The surface we are looking at belongs to a HEAT repeat domain-containing protein from Burkholderia. The patch our binder covers is built mostly from helices, with hydrophobic side chains lying among charged and polar ones.

Here is the target sequence, which may be one domain of the protein: MELEMLLDEVKRSVKSRSKKSVQAALTALDDCQLLENNIDPRIFDMYVWLLSDPNAISVPGIDKVFVNFTGDIQKYSGGQISKIISTIDENRVYYKSQILRMAAADFVARNGEVTESFDVLKRWAVADDDISREMARVGLGILLAGSRVRDIKMREKAATLKDSLMQK

And here is the starting minibinder, 83 residues long: GEEYIEAFKFLFEGILYDVEVYRDGKNLVVYIRETTKPPEPENILELRIIYDGDETFLYVNDTEYFNLALNVYFEVERRLEAR

This is the structural model for those sequences.
């Protein structure tokens, strides 16, 4: 099996802008990893690229691709989870799909170290743009609804930030 | 007003839900409830699917359940495409 050819096919499928072609190429890529306990670094780099490249982000159905590759969270190391979070943080201005933005905010709120999640969401909450503030409002809501934030001070800060977003 | 389209069972993360799909103009309203819970308003998650040009927007009345709502949305789209 030639992983490099499959990775090239993903890139070509993205350039074609065909939802069916992208889904077929990614299914073939996922099949390479079906029985693996850990993700191949080159496949992981492809997923990061899909969240980073403005042309890839705009392909119809990219929101479903994101949900699929992040759904098997146990295949990713803590460092890889942090990389996904930082990739979202750096590229969210290109996320024109509301569904992608909300799925990304959900991912940040639920995964990684809780301090990392809070720090990212706090930065978004005080940002100047509407995309960041909406993603923060959703993510802080998810974070507060769960039990990951056990520190009372952090929980109070998260609640205050969320309340400030509801007013403006 | 709202026009009934379909109802189905949906298994998600080990929990079975009753899902009811309505059309509201060009948009969809989806009601989601755990099958074991009574049909009281506090047990019903409301998902609005808004179609605006080439974009689709999802609004859920309780953001804690966004992941559930998202997966229900994909199933609704699959079912409507099959009709």

Nothing here is measured in a lab: the structures and the effect of every mutation are computed predictions.

At the outset, the binder meets the target with its fifth strand, its helix and the loop between them. We compare each variant with the parent sequence, meaning the best design up to that point.

## Variant 1: Y59F

Y59F appears to have no effect on predicted binding. The binder's Y59, on the fifth strand, only grazes target Q98, and phenylalanine makes no lasting contact at all. The hydroxyl we remove seems to contribute little, and the parent sequence stays as it is.

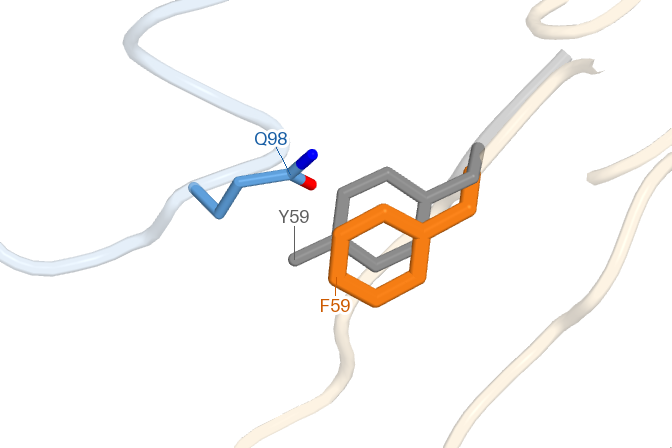
Y59F beside target Q98, with the old side chain in gray, the new one in orange and the target in blue. Dashes in these pictures mark polar contacts in a single prediction; only those that persist from model to model count as bonds in the text.

## Variant 2: I5V

Once I5V is made, the binder is expected to grip the target about as tightly as the parent sequence does. Position 5 is on the first strand, where neither side chain holds a contact with the target. Elsewhere, binder F66 picks up target V138 and binder N67 picks up target D106, but with no evident benefit, so we keep the isoleucine.

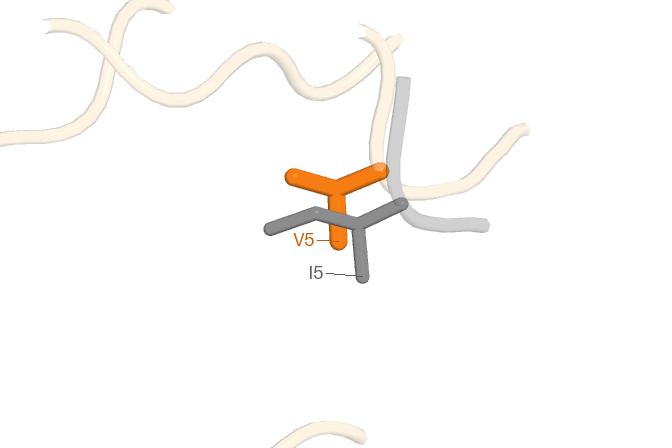
I5V, with no target residue near enough to be drawn.

## Variant 3: L58V/E64P/L70K

Under L58V/E64P/L70K, predicted binding is far worse. In the parent sequence, strand residue L58 rests against target I99 and makes a backbone hydrogen bond to target Q98. Loop residue E64 makes another to target R110 and touches A145, while L70, in the helix, lies against target V67.

The variant cannot be placed reliably, so we reason from those old contacts. Valine has less reach, proline restricts the backbone and lacks an amide hydrogen, and lysine brings charge to a hydrophobic contact. Any of them could be responsible.

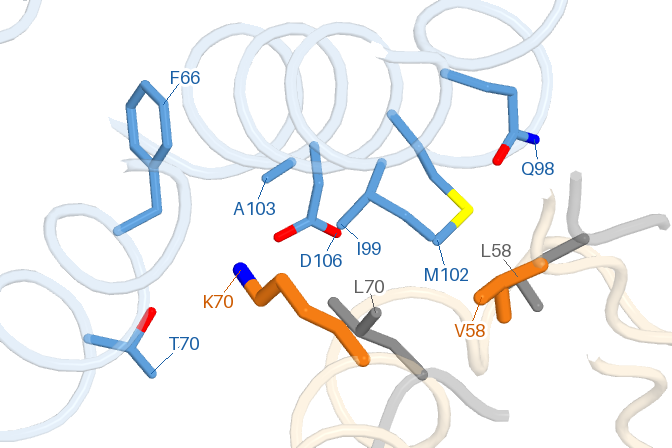
L70K and L58V among target residues including F66, T70, Q98, I99 and M102.

## Variant 4: L58K

The L58K variant is predicted to show weaker binding than the parent sequence. There is no trustworthy model of its contacts, but this time position 58 changes alone. Lysine could in principle keep the backbone hydrogen bond to target Q98, so the likelier problem is a flexible, charged side chain where leucine fits against target I99.

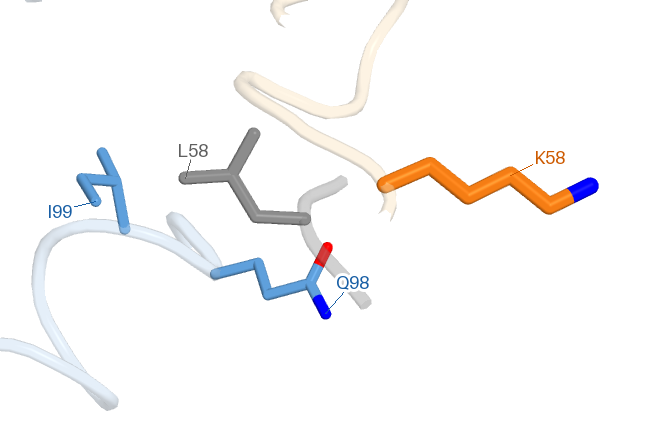
L58K with target Q98 and I99.

## Variant 5: N67F

N67F is likely a wash for predicted binding. The asparagine, in the binder's helix, just brushes target D106. Phenylalanine comes within reach of target V67, D106 and R110 but settles against none of them, which may be why the extra hydrophobic surface earns nothing.

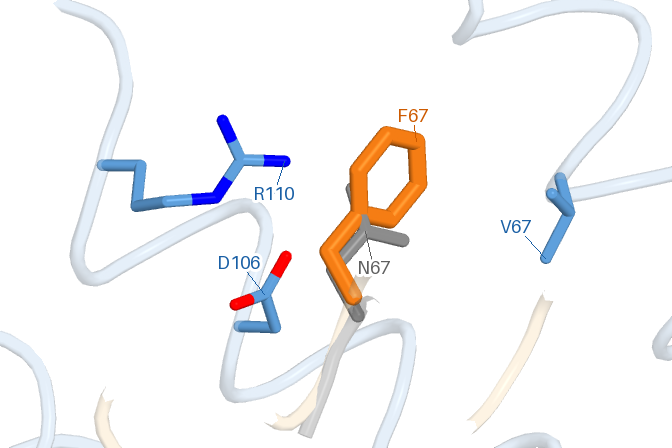
N67F with target V67, D106 and R110.

## Variant 6: F57L

When F57L is modeled, the complex is essentially unaffected. Both side chains lean on target Q98 from the fifth strand, so this contact apparently does not need an aromatic ring. Our parent sequence is still the starting design.

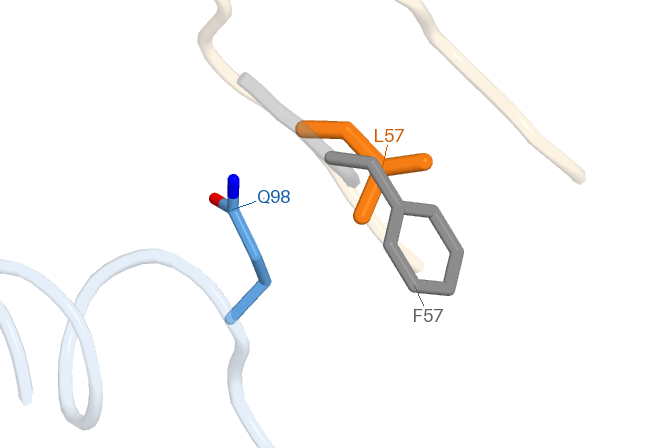
F57L next to target Q98.

## Variant 7: E55P/F66W/Y73I

E55P/F66W/Y73I appears to impair predicted binding severely. In the parent sequence, E55 has no stable contact, while helix residues F66 and Y73 cover target M102 and I99, respectively. We get no dependable arrangement for the variant. Proline may distort the strand, tryptophan may be too bulky, or isoleucine may miss the surface that tyrosine reaches; we cannot separate these possibilities.

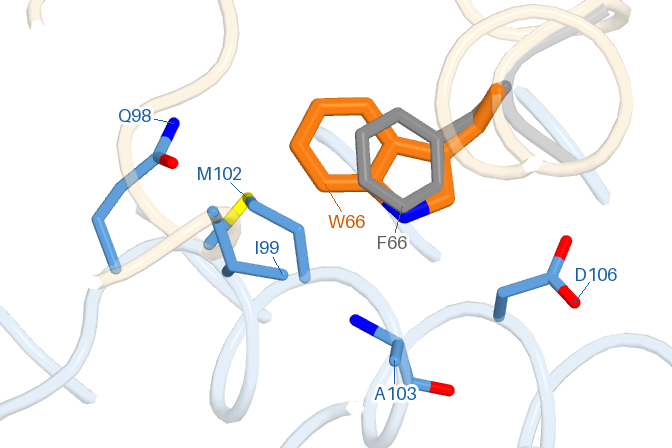
F66W, with the variant laid onto the earlier design's pose, near target Q98, I99, M102, A103 and D106.

## Variant 8: F57S/L58T/F66Y

Once F57S/L58T/F66Y is made, the binder is expected to hold the target more loosely than the parent sequence does. The original side chains sit against target Q98, I99 and M102, in that order, and where their replacements sit is uncertain. All three become more polar, and the two on the strand also shrink. Poorer hydrophobic packing is a reasonable reading of the set as a whole.

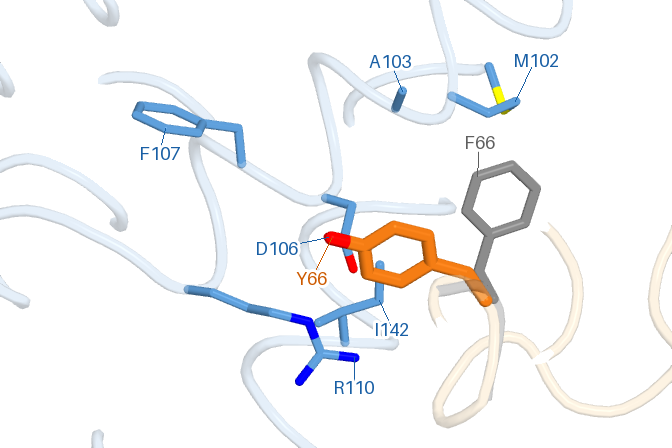
F66Y, with the variant superimposed on the earlier design's pose, near target residues including M102, A103, D106 and F107.

## Variant 9: F57R/T63K/F74Y

Under F57R/T63K/F74Y, predicted binding is far better, and this becomes the parent sequence. In the helix, F74 already lies against target D63, K64 and V67. Tyrosine keeps that packing, extends it to target Q23, and hydrogen bonds to target D63 and the backbone of G61 and K64. A ring tipped with a hydroxyl seems well suited to this partly polar site.

Binder R57 keeps the contact with target Q98. In the loop, T63 only skims target I142, while K63 comes close to target R137, a pairing of like charges that we would not expect to help. The whole binder also shifts: its F12 now meets target T70, its N67 hydrogen bonds to that same threonine, and its F66 reaches target A103. The tyrosine is the tempting explanation, but the three mutations arrive together and the credit belongs to the set.

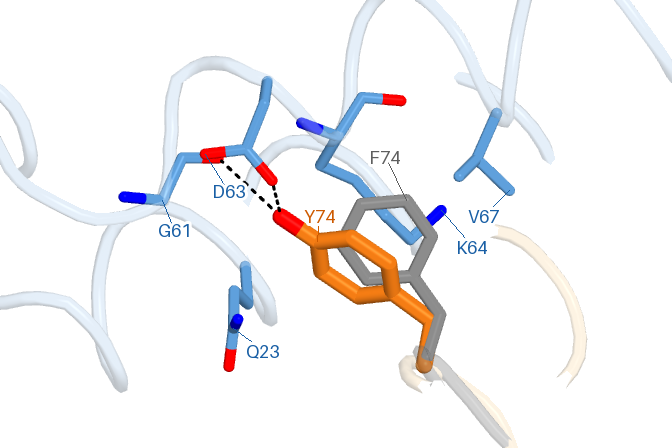
F74Y, with the old binder laid onto the new pose, among target Q23, G61, D63, K64 and V67.

## Variant 10: E64Y

The E64Y variant is predicted to show stronger binding than its parent sequence. This loop position keeps its backbone hydrogen bond to target R110 and its contact with A145, and the ring now also covers target I142 and G146. That broader nonpolar contact plausibly outweighs a loss elsewhere, between binder E81 and target K20. We carry E64Y forward on top of the previous three mutations.

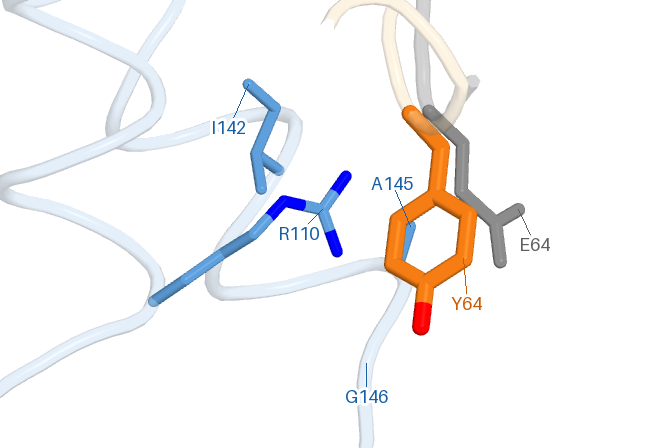
E64Y with target R110, I142, A145 and G146.

## Variant 11: F66N

F66N is likely a major setback for predicted binding. In the parent sequence, binder F66 nestles against target I99, M102 and A103, whereas the small, polar asparagine keeps no steady contact. The binder shifts, and although its Y65 finds target M102, its F12 leaves target T70, its K63 leaves M102, and its Y64 loses the backbone bond to target R110. From this single mutation, we can infer that the ring both covers a hydrophobic patch and helps position the rest of the interface.

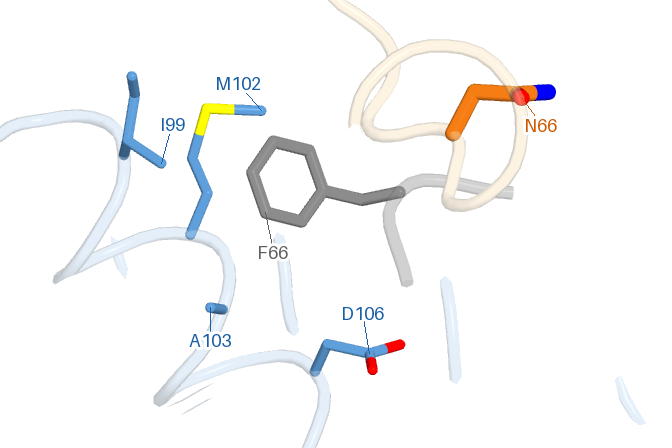
F66N with target I99, M102, A103 and D106.

## Variant 12: E55H/Y64M/Y65Q

When E55H/Y64M/Y65Q is modeled, the complex is strongly destabilized. Position 55 trades a glancing contact with target Q98 for packing against K96. Methionine at 64 keeps the backbone bond to target R110 and touches A145 and G146, but gives up I142. Position 65 only grazes target R110 either way.

Further off, binder F12 and N67 both let go of target T70, and binder K63 loses target M102. The local changes look modest for so large a drop, so these scattered losses may matter too.

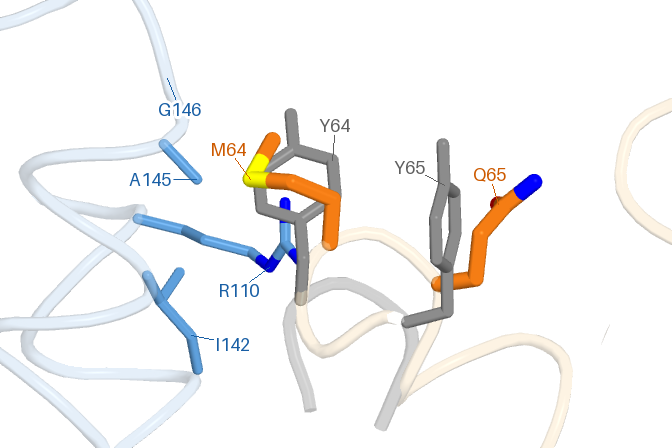
Y64M and Y65Q with target R110, I142, A145 and G146.

## Variant 13: L58H/Y65T/L70F

L58H/Y65T/L70F appears to weaken predicted binding greatly. It replaces the leucines that meet target I99 and V67, along with a loop tyrosine that scarcely reaches target R110, and the resulting complex is too uncertain to read. Histidine is more polar than leucine and phenylalanine is bulkier, so either could spoil a close fit, though the loop mutation may also contribute.

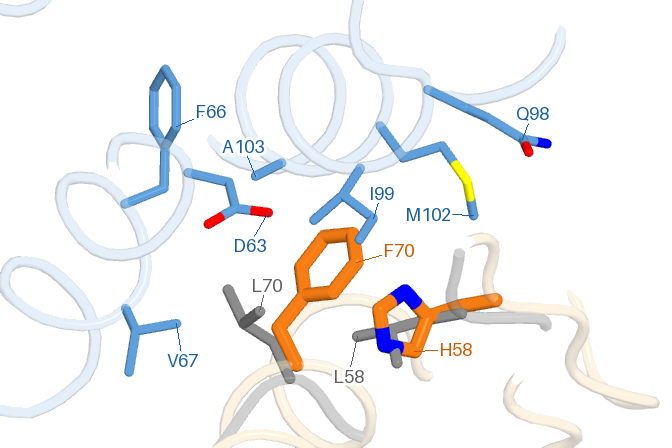
L70F and L58H among target residues including F66, V67, Q98 and I99.

## Variant 14: R23Q/R57F/K63I

Once R23Q/R57F/K63I is made, we expect a looser grip than the parent sequence has. Position 23, on the second strand, has no steady target contact before or after, and position 57 stays against target Q98. Isoleucine at 63 keeps target V138 and exchanges M102 for G141 and I142. Meanwhile, binder Y64 loses target I142, and binder F12 and N67 lose target T70.

Perhaps the isoleucine competes with its neighbor for the same surface. Notice that binder Y74 is still present, so the residues introduced alongside it may have value of their own.

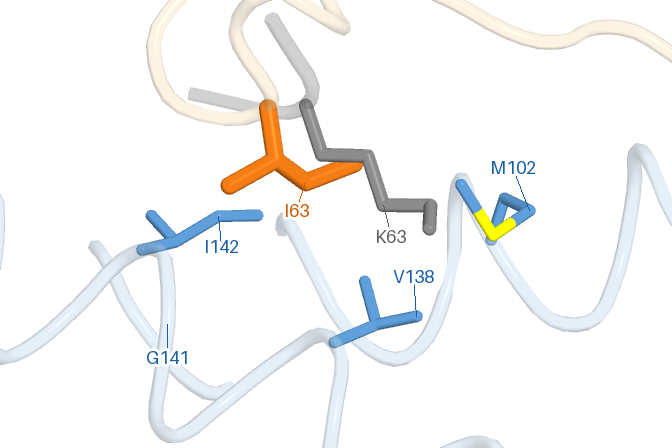
K63I with target M102, V138, G141 and I142.

## Variant 15: L70A

Under L70A, computed binding is far worse. Leucine reaches from the binder's helix to target V67, and alanine no longer holds any contact. Alanine is generally comfortable in a helix, so the likely cause is a gap in the hydrophobic interface.

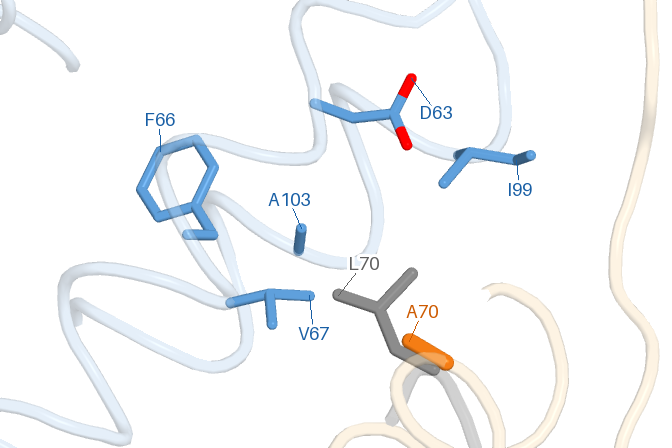
L70A with target D63, F66, V67, I99 and A103.

## The design and its target

The best design overall is variant 10, which carries F57R/T63K/E64Y/F74Y and is predicted to bind far better than the start, with a confidently modeled interface.

Here is its sequence: GEEYIEAFKFLFEGILYDVEVYRDGKNLVVYIRETTKPPEPENILELRIIYDGDETRLYVNDKYYFNLALNVYYEVERRLEAR

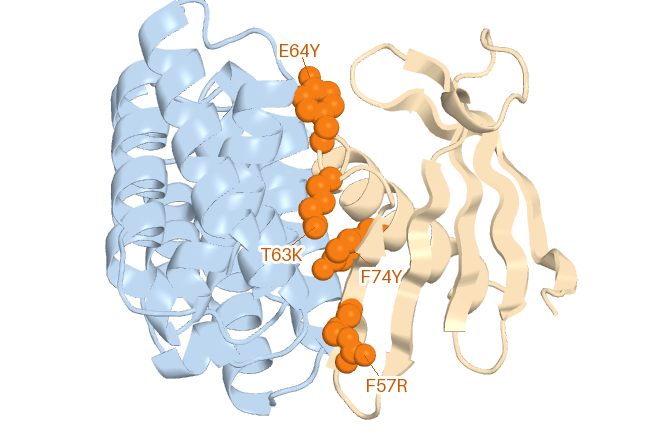
The whole final complex, with the target in pale blue, the binder in pale orange and the side chains that differ from the start as orange spheres.

So what does this target want? The predictions favor a hydrophobic center on the binder: L58 against target I99, F66 against target I99, M102 and A103, and L70 against target V67. A single mutation supports each one. Backbone hydrogen bonds from binder positions 58 and 64 to target Q98 and R110 accompany that packing.

Around the center, they favor tyrosine at binder position 64, spread over target I142, A145 and G146. They also favor binder R57, K63 and Y74 as a group, with Y74 both packing and hydrogen bonding at target Q23, D63 and K64. In the final model, binder T56 and Y73 hydrogen bond to target K19 and binder E77 forms a salt bridge with it, though no variant tests those contacts alone.

The single mutations tried at binder positions 5, 57, 59 and 67 make little predicted difference to the starting design. What the predictions tell us to avoid is a charged residue like lysine at 58, a small polar one at 66, or a side chain at 70 too short to reach the target.